A phenylalanine on a loop of the target, a rhodanese domain-containing protein, is the landmark of this site. A proline and a methionine share its loop, a helix adds further nonpolar surface, and glutamates and arginines form a charged patch nearby. The binder is a 68-residue minibinder that meets this surface with two helices. Every structure and binding effect described here is computed, not measured.

Target sequence: MSTYSGDISPRDSWEKLKSTPEARLVDVRTQAEWQFVGLPDLSSLETQPVLVSWQIFPTMTKNDAFAQQLAAQGIGTETPLLFLCRSGVRSKAAAELMTSLGYKECWNISDGFEGPLDESRHRGSQGGWKAQGLPWLQG

Starting binder sequence: QRGPTFSPAQVRRLKRLVRSSIRKLRRHARRKGLSRRETRRGLGELFWVFEDFQNDSLKETFRRVARQ

Modelled complex:
């Protein structure tokens, strides 16, 4: 049973953000990941990522206030949402949760920011935001 | 195969973050009465956050501190 809109590639998510000004990218990674790994750079689209963690660093406990924090950003149920994490797992869970709460268009960005591990157990060569050449910033 | 590159000063700060993060996680585990298995699971999840930094010295520091 589909409980969210579906998986969308990083490049297709870029095109959706470009064509749909009200759509928002929600980065559900931890604050440490935002600070030290990097962030999507949406400045050329005149928008920015919404930063709400799925798990709380460093205890790694679930953020029980996730939906409330997202709504506090002024994001209503009609806003198309594109969820991003490291490799697609946390962001799928986030898309499923928000769909269950009445958000009408929730996408999971497949492969996330870093992508899956390659044969050498490194990320970034087999998919993901960075591997698809999309803009990003490192702090 | 790209990862962040850190200066020596940034690596030192990240190693301090590793140590404090493990300490905070263990304090939380004690406060909540978590089992050894549950604590090990949490440490594993925390390791994966630091593993994404793709820095061997930082990973070694994590492994060493987590064993203590």

At the start, binder helix 1 runs from target Phe36 along the loop spanning Phe57 to Thr61. Helix 2 also meets that loop and Phe36, and reaches the target's charged patch around Arg86. Each candidate makes one replacement in the current lead, which is initially the starting binder.

## Candidate 1: Ser21

Here serine 21 to aspartate, in binder helix 1, is examined. Predicted binding is greatly diminished by it. The serine rests against target Pro58, whereas the aspartate variant cannot be placed reliably. A charge is probably costly so close to the nonpolar proline ring.

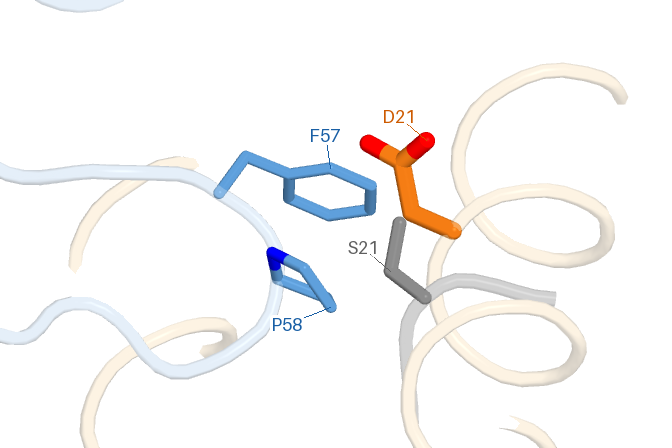
Binder serine 21 (gray) to aspartate (orange), with target Phe57 and Pro58 in blue. Each close-up shows one of several predicted models, with close polar atoms joined by dashes; some don't hold up in repeat predictions, and the text doesn't count them.

## Candidate 2: Trp48

Modelled binding, given tryptophan 48 to aspartate in binder helix 2, rises. The tryptophan residue makes a backbone hydrogen bond to target Arg86, while the aspartate only grazes that arginine. The contacts do not explain the gain, though a negative charge may suit the nearby target arginines. This candidate becomes the current lead.

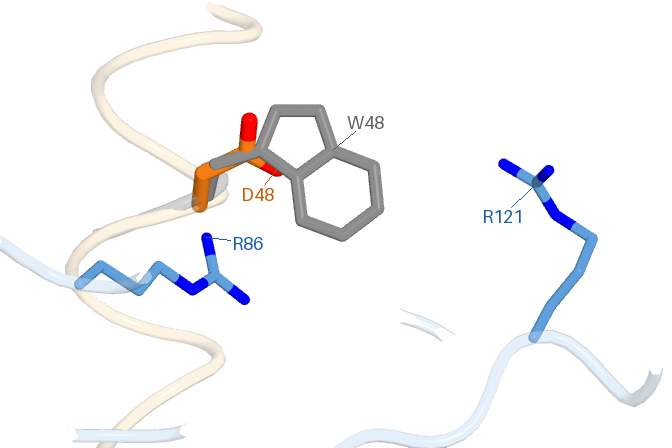
Binder tryptophan 48 to aspartate, with target Arg86 and Arg121.

## Candidate 3: Leu46

Leucine 46 to phenylalanine, in helix 2, is predicted to make the binder bind far worse. The leucine nestles against target Phe57, Pro58 and Met60, and with phenylalanine no dependable arrangement emerges. The rigid ring may be too bulky for this spot.

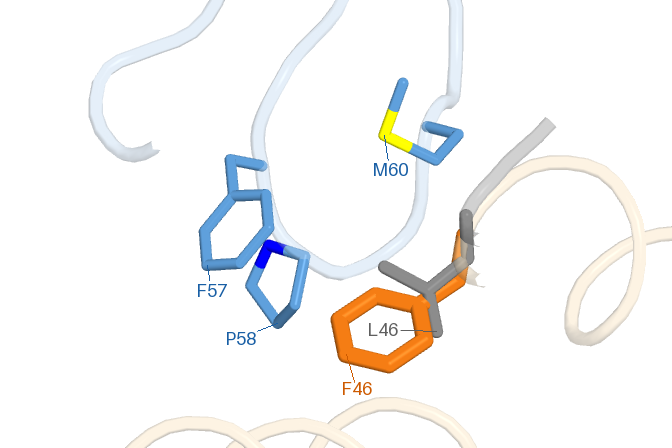
Binder leucine 46 to phenylalanine, with target Phe57, Pro58 and Met60.

## Candidate 4: Leu46

Leucine 46 to methionine in the binder, compared with the current lead, produces looser predicted binding. Methionine keeps target Pro58 and Met60 but loses Phe57. Binder Ser21 picks up target Phe57, while binder Leu17 leaves it and binder Val49 leaves target Met60. An unbranched chain seems to support the surrounding packing less well.

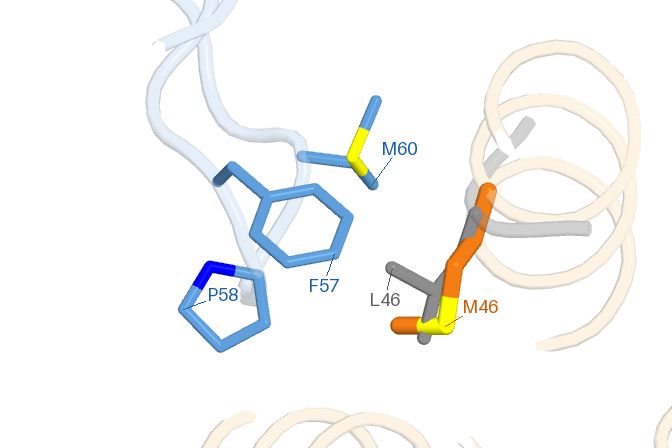
Binder leucine 46 to methionine, with target Phe57, Pro58 and Met60.

## Candidate 5: Phe53

This candidate takes phenylalanine 53 to glutamate in binder helix 2. Computed binding is sharply diminished. The ring covers Ala32, Phe36 and Val37 on the target helix; with glutamate, the binder's position becomes uncertain. A carboxylate is presumably a poor partner for these nonpolar side chains.

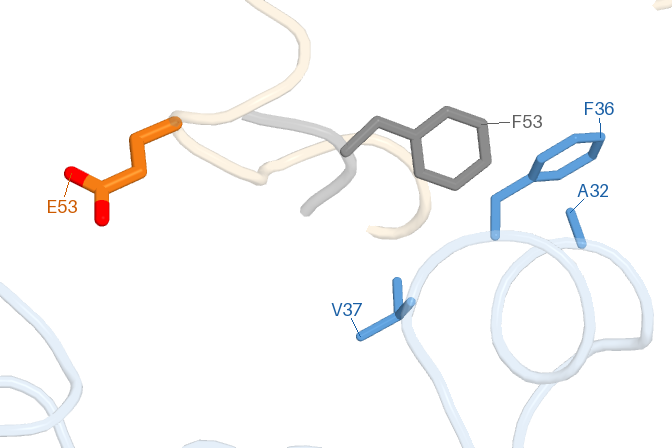
Binder phenylalanine 53 to glutamate, overlaid on the earlier design's pose, with target Ala32, Phe36 and Val37.

## Candidate 6: Gly42

With glycine 42 to leucine in binder helix 2, predicted binding rises. Glycine scarcely reaches target Met60, but leucine lies against it. The gain plausibly comes from covering more of the methionine, and leucine also favors a helix more than glycine does. The current lead now carries Leu42 and Asp48.

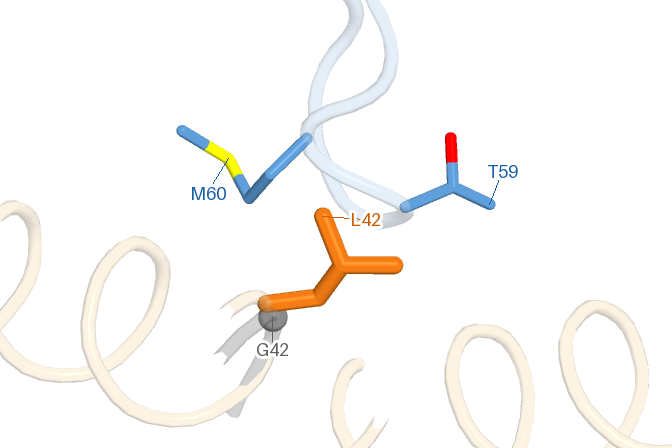
Binder glycine 42 to leucine, with target Thr59 and Met60.

## Candidate 7: Lys24

Lysine 24 to arginine, in helix 1, is expected to leave the binder binding about as well. Both side chains lean on target Pro58, and both offer a long stem with a positive tip, which may explain the tie. The current lead keeps lysine.

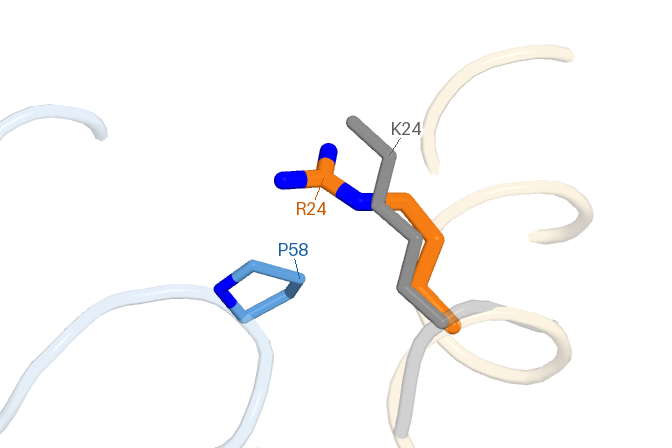
Binder lysine 24 to arginine, with target Pro58.

## Candidate 8: Leu46

Against the current lead, leucine 46 to glutamine in the binder produces much looser modelled binding. Leucine's fit among target Phe57, Pro58 and Met60 gives way to a complex with no trustworthy geometry. Glutamine is similar in size, but its polar amide likely suits this greasy surface poorly.

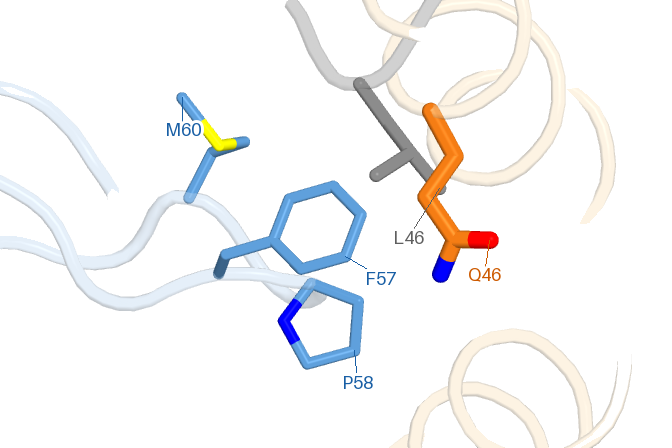
Binder leucine 46 to glutamine, with target Phe57, Pro58 and Met60.

## Candidate 9: Phe53

Here binder phenylalanine 53 to tyrosine is examined. Predicted binding is greatly diminished by it. Both rings touch target Phe36 and Val37, so the contacts leave the loss unexplained. Possibly the added hydroxyl is shielded from water without finding a hydrogen-bond partner.

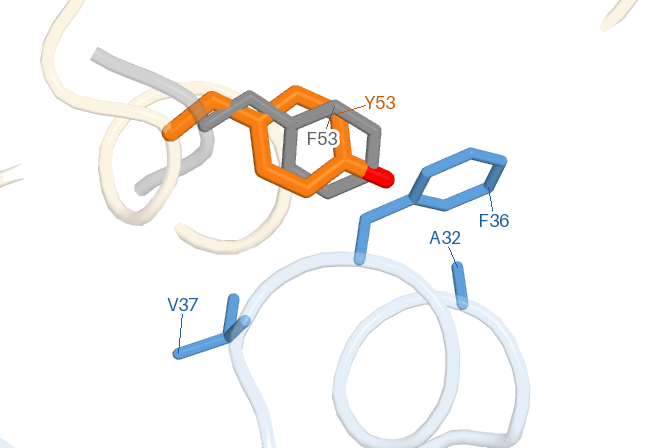
Binder phenylalanine 53 to tyrosine, with target Ala32, Phe36 and Val37.

## Candidate 10: Leu46

Given leucine 46 to methionine, now in a binder carrying Leu42, computed binding drops steeply. Methionine again holds target Pro58 and Met60 without Phe57. Binder Leu17 loses target Phe57, binder Val49 loses target Met60, and binder Ser21 trades target Pro58 for Phe57. The recurring disturbance suggests that leucine's shape helps seat its neighbors.

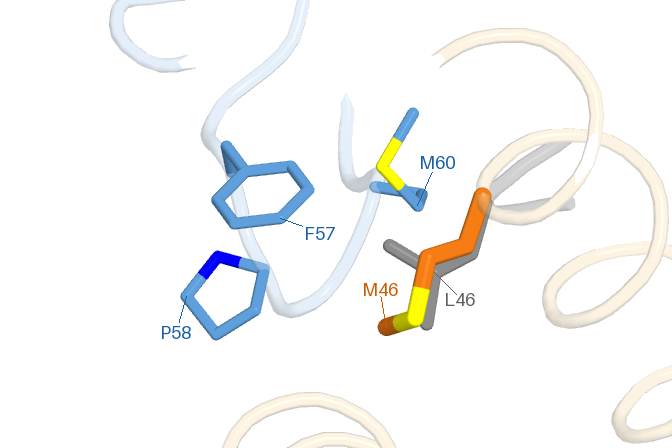
Binder leucine 46 to methionine, with target Phe57, Pro58 and Met60.

## Candidate 11: Leu17

Leucine 17 to aspartate, in helix 1, makes the binder bind far worse in the prediction. Leucine sits against target Phe57, while aspartate keeps no consistent contact with the target. Shorter and charged, it apparently cannot cover the aromatic ring.

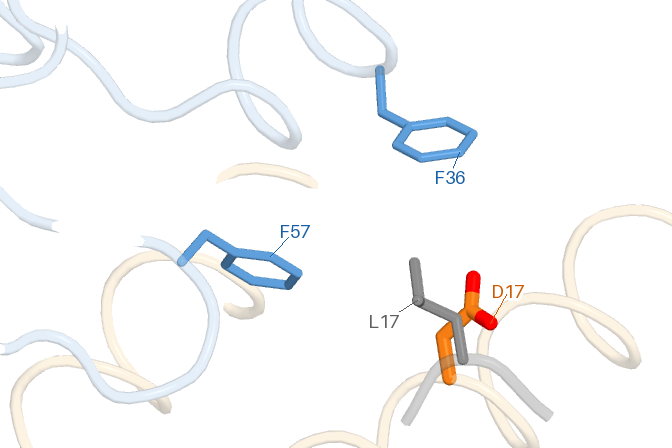
Binder leucine 17 to aspartate, with target Phe36 and Phe57.

## Candidate 12: Ser21

Serine 21 to tryptophan in the binder produces looser predicted binding than the current lead. Tryptophan keeps serine's contact with target Pro58 and adds Phe36 and Phe57. Binder Pro4 also meets target Val37, and binder Thr5 gains a backbone hydrogen bond to target Gln138. However, binder Leu17 and Phe50 both lose target Phe57, and binder Val49 loses target Met60. The large ring seems to displace packing worth more than it adds.

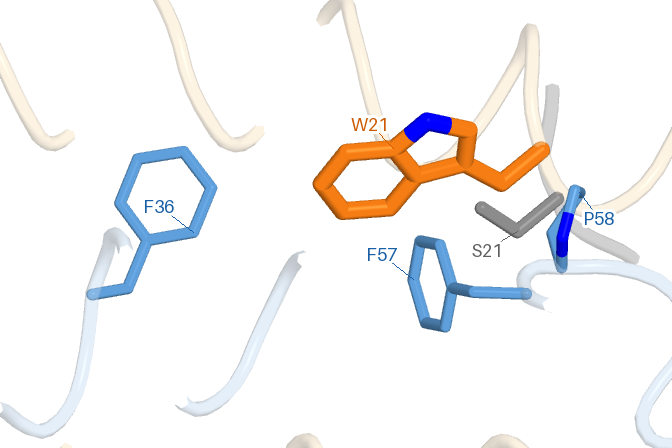
Binder serine 21 to tryptophan, with target Phe36, Phe57 and Pro58.

## Candidate 13: Leu25

The replacement here is leucine 25 to phenylalanine, in binder helix 1. Modelled binding is severely diminished. Leucine abuts target Thr59, whereas the variant finds no convincing placement. There may be too little room beside the target loop for a ring.

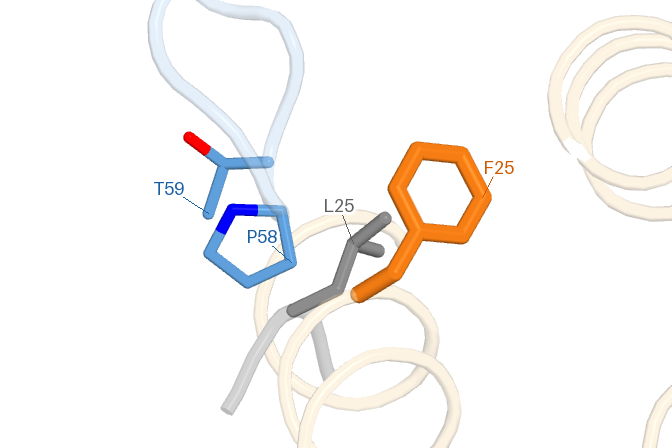
Binder leucine 25 to phenylalanine, with target Pro58 and Thr59.

## Candidate 14: Leu17

Expected binding, given binder leucine 17 to valine, drops. Valine gives up target Phe57 without finding another lasting partner, and binder Phe6 loses target Phe36. The penalty is milder than with aspartate, suggesting that nonpolar character helps but that leucine's reach is also needed.

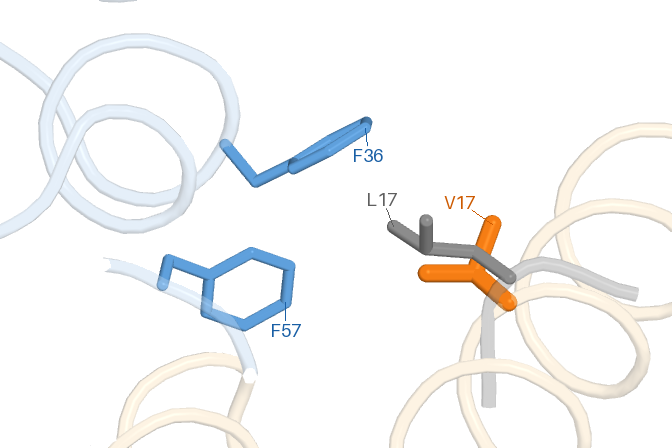
Binder leucine 17 to valine, with target Phe36 and Phe57.

## Candidate 15: Phe50

Phenylalanine 50 to leucine, in helix 2, is computed to make the binder bind far worse. The phenylalanine meets target Phe57, but leucine does not stay in touch with the target. The longer reach and flat surface of the ring probably both matter.

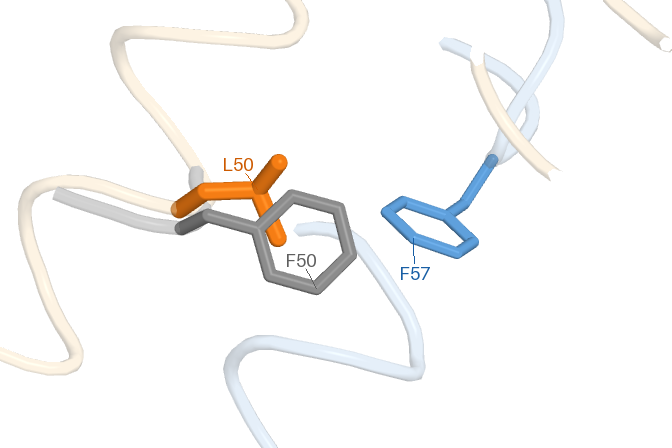
Binder phenylalanine 50 to leucine, with target Phe57.

## Candidate 16: Phe6

Phenylalanine 6 to tryptophan, in the binder's N-terminal loop, produces predicted binding roughly equivalent to that of the current lead. Either ring rests on target Phe36, and the larger one finds no further partner. The current lead retains phenylalanine.

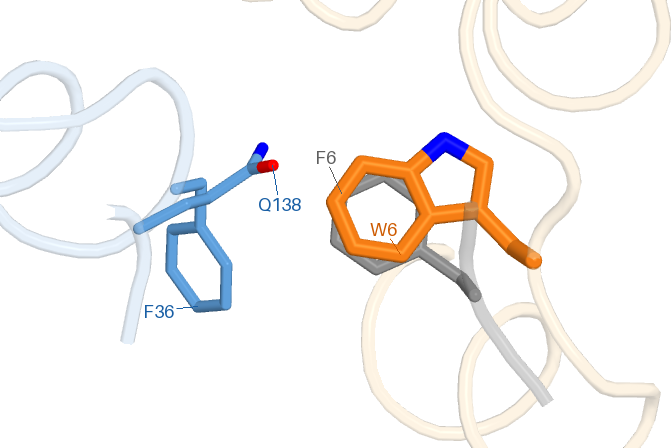
Binder phenylalanine 6 to tryptophan, with target Phe36 and Gln138.

## Candidate 17: Asp52

Here aspartate 52 to serine, in binder helix 2, is examined. Predicted binding is enhanced by it. Aspartate lies against target Arg86 and forms salt bridges with Arg86 and Arg123, but it also sits close to the target's negative Glu33 and Glu114. Serine gives up the bridges and hydrogen-bonds to Glu114. Relief of repulsion, together with the new bond, appears to outweigh the lost attraction. The replacement is kept.

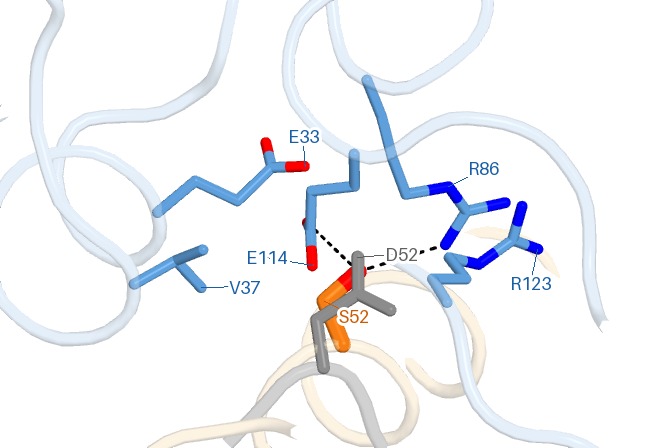
Binder aspartate 52 to serine, with target Glu33, Val37, Arg86, Glu114 and Arg123.

## The resulting design

Candidate 17 is the best of the series. It combines glycine 42 to leucine, tryptophan 48 to aspartate and aspartate 52 to serine, all in binder helix 2. Its predicted binding is far better than that of the starting binder, and its interface is modelled with confidence.

Final binder sequence: QRGPTFSPAQVRRLKRLVRSSIRKLRRHARRKGLSRRETRRLLGELFDVFESFQNDSLKETFRRVARQ

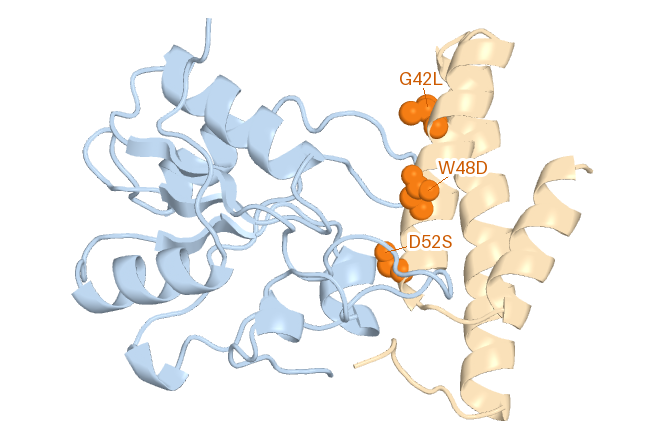
The whole final complex, with the target pale blue, the binder pale orange and the side chains that differ from the start as orange spheres.

## What this target wants

The predictions favor a closely fitted nonpolar surface around target Phe57, Pro58 and Met60. On the binder, that means leucine at 46, leucine at 17 and phenylalanine at 50, with Val49 alongside and leucine at 42 to cover the methionine. Along the same target loop, they prefer a small, neutral serine at binder position 21 and leucine over phenylalanine at 25. Against target Ala32, Phe36 and Val37, they favor phenylalanine at binder position 53, with neither a hydroxyl nor a charge.

At the target's charged patch, the predictions favor a small, neutral hydrogen-bonding side chain at binder position 52 and aspartate over tryptophan at 48. Binder positions 6 and 24 each tolerate the similar residue tried.

They disfavor charged or polar groups in place of the central nonpolar side chains, shorter residues that fall away from target Phe57, and extra bulk at binder positions 21, 25 and 46. Even methionine is a poor substitute for binder Leu46. A new contact is best weighed against the packing it displaces, and a salt bridge against the like charges beside it.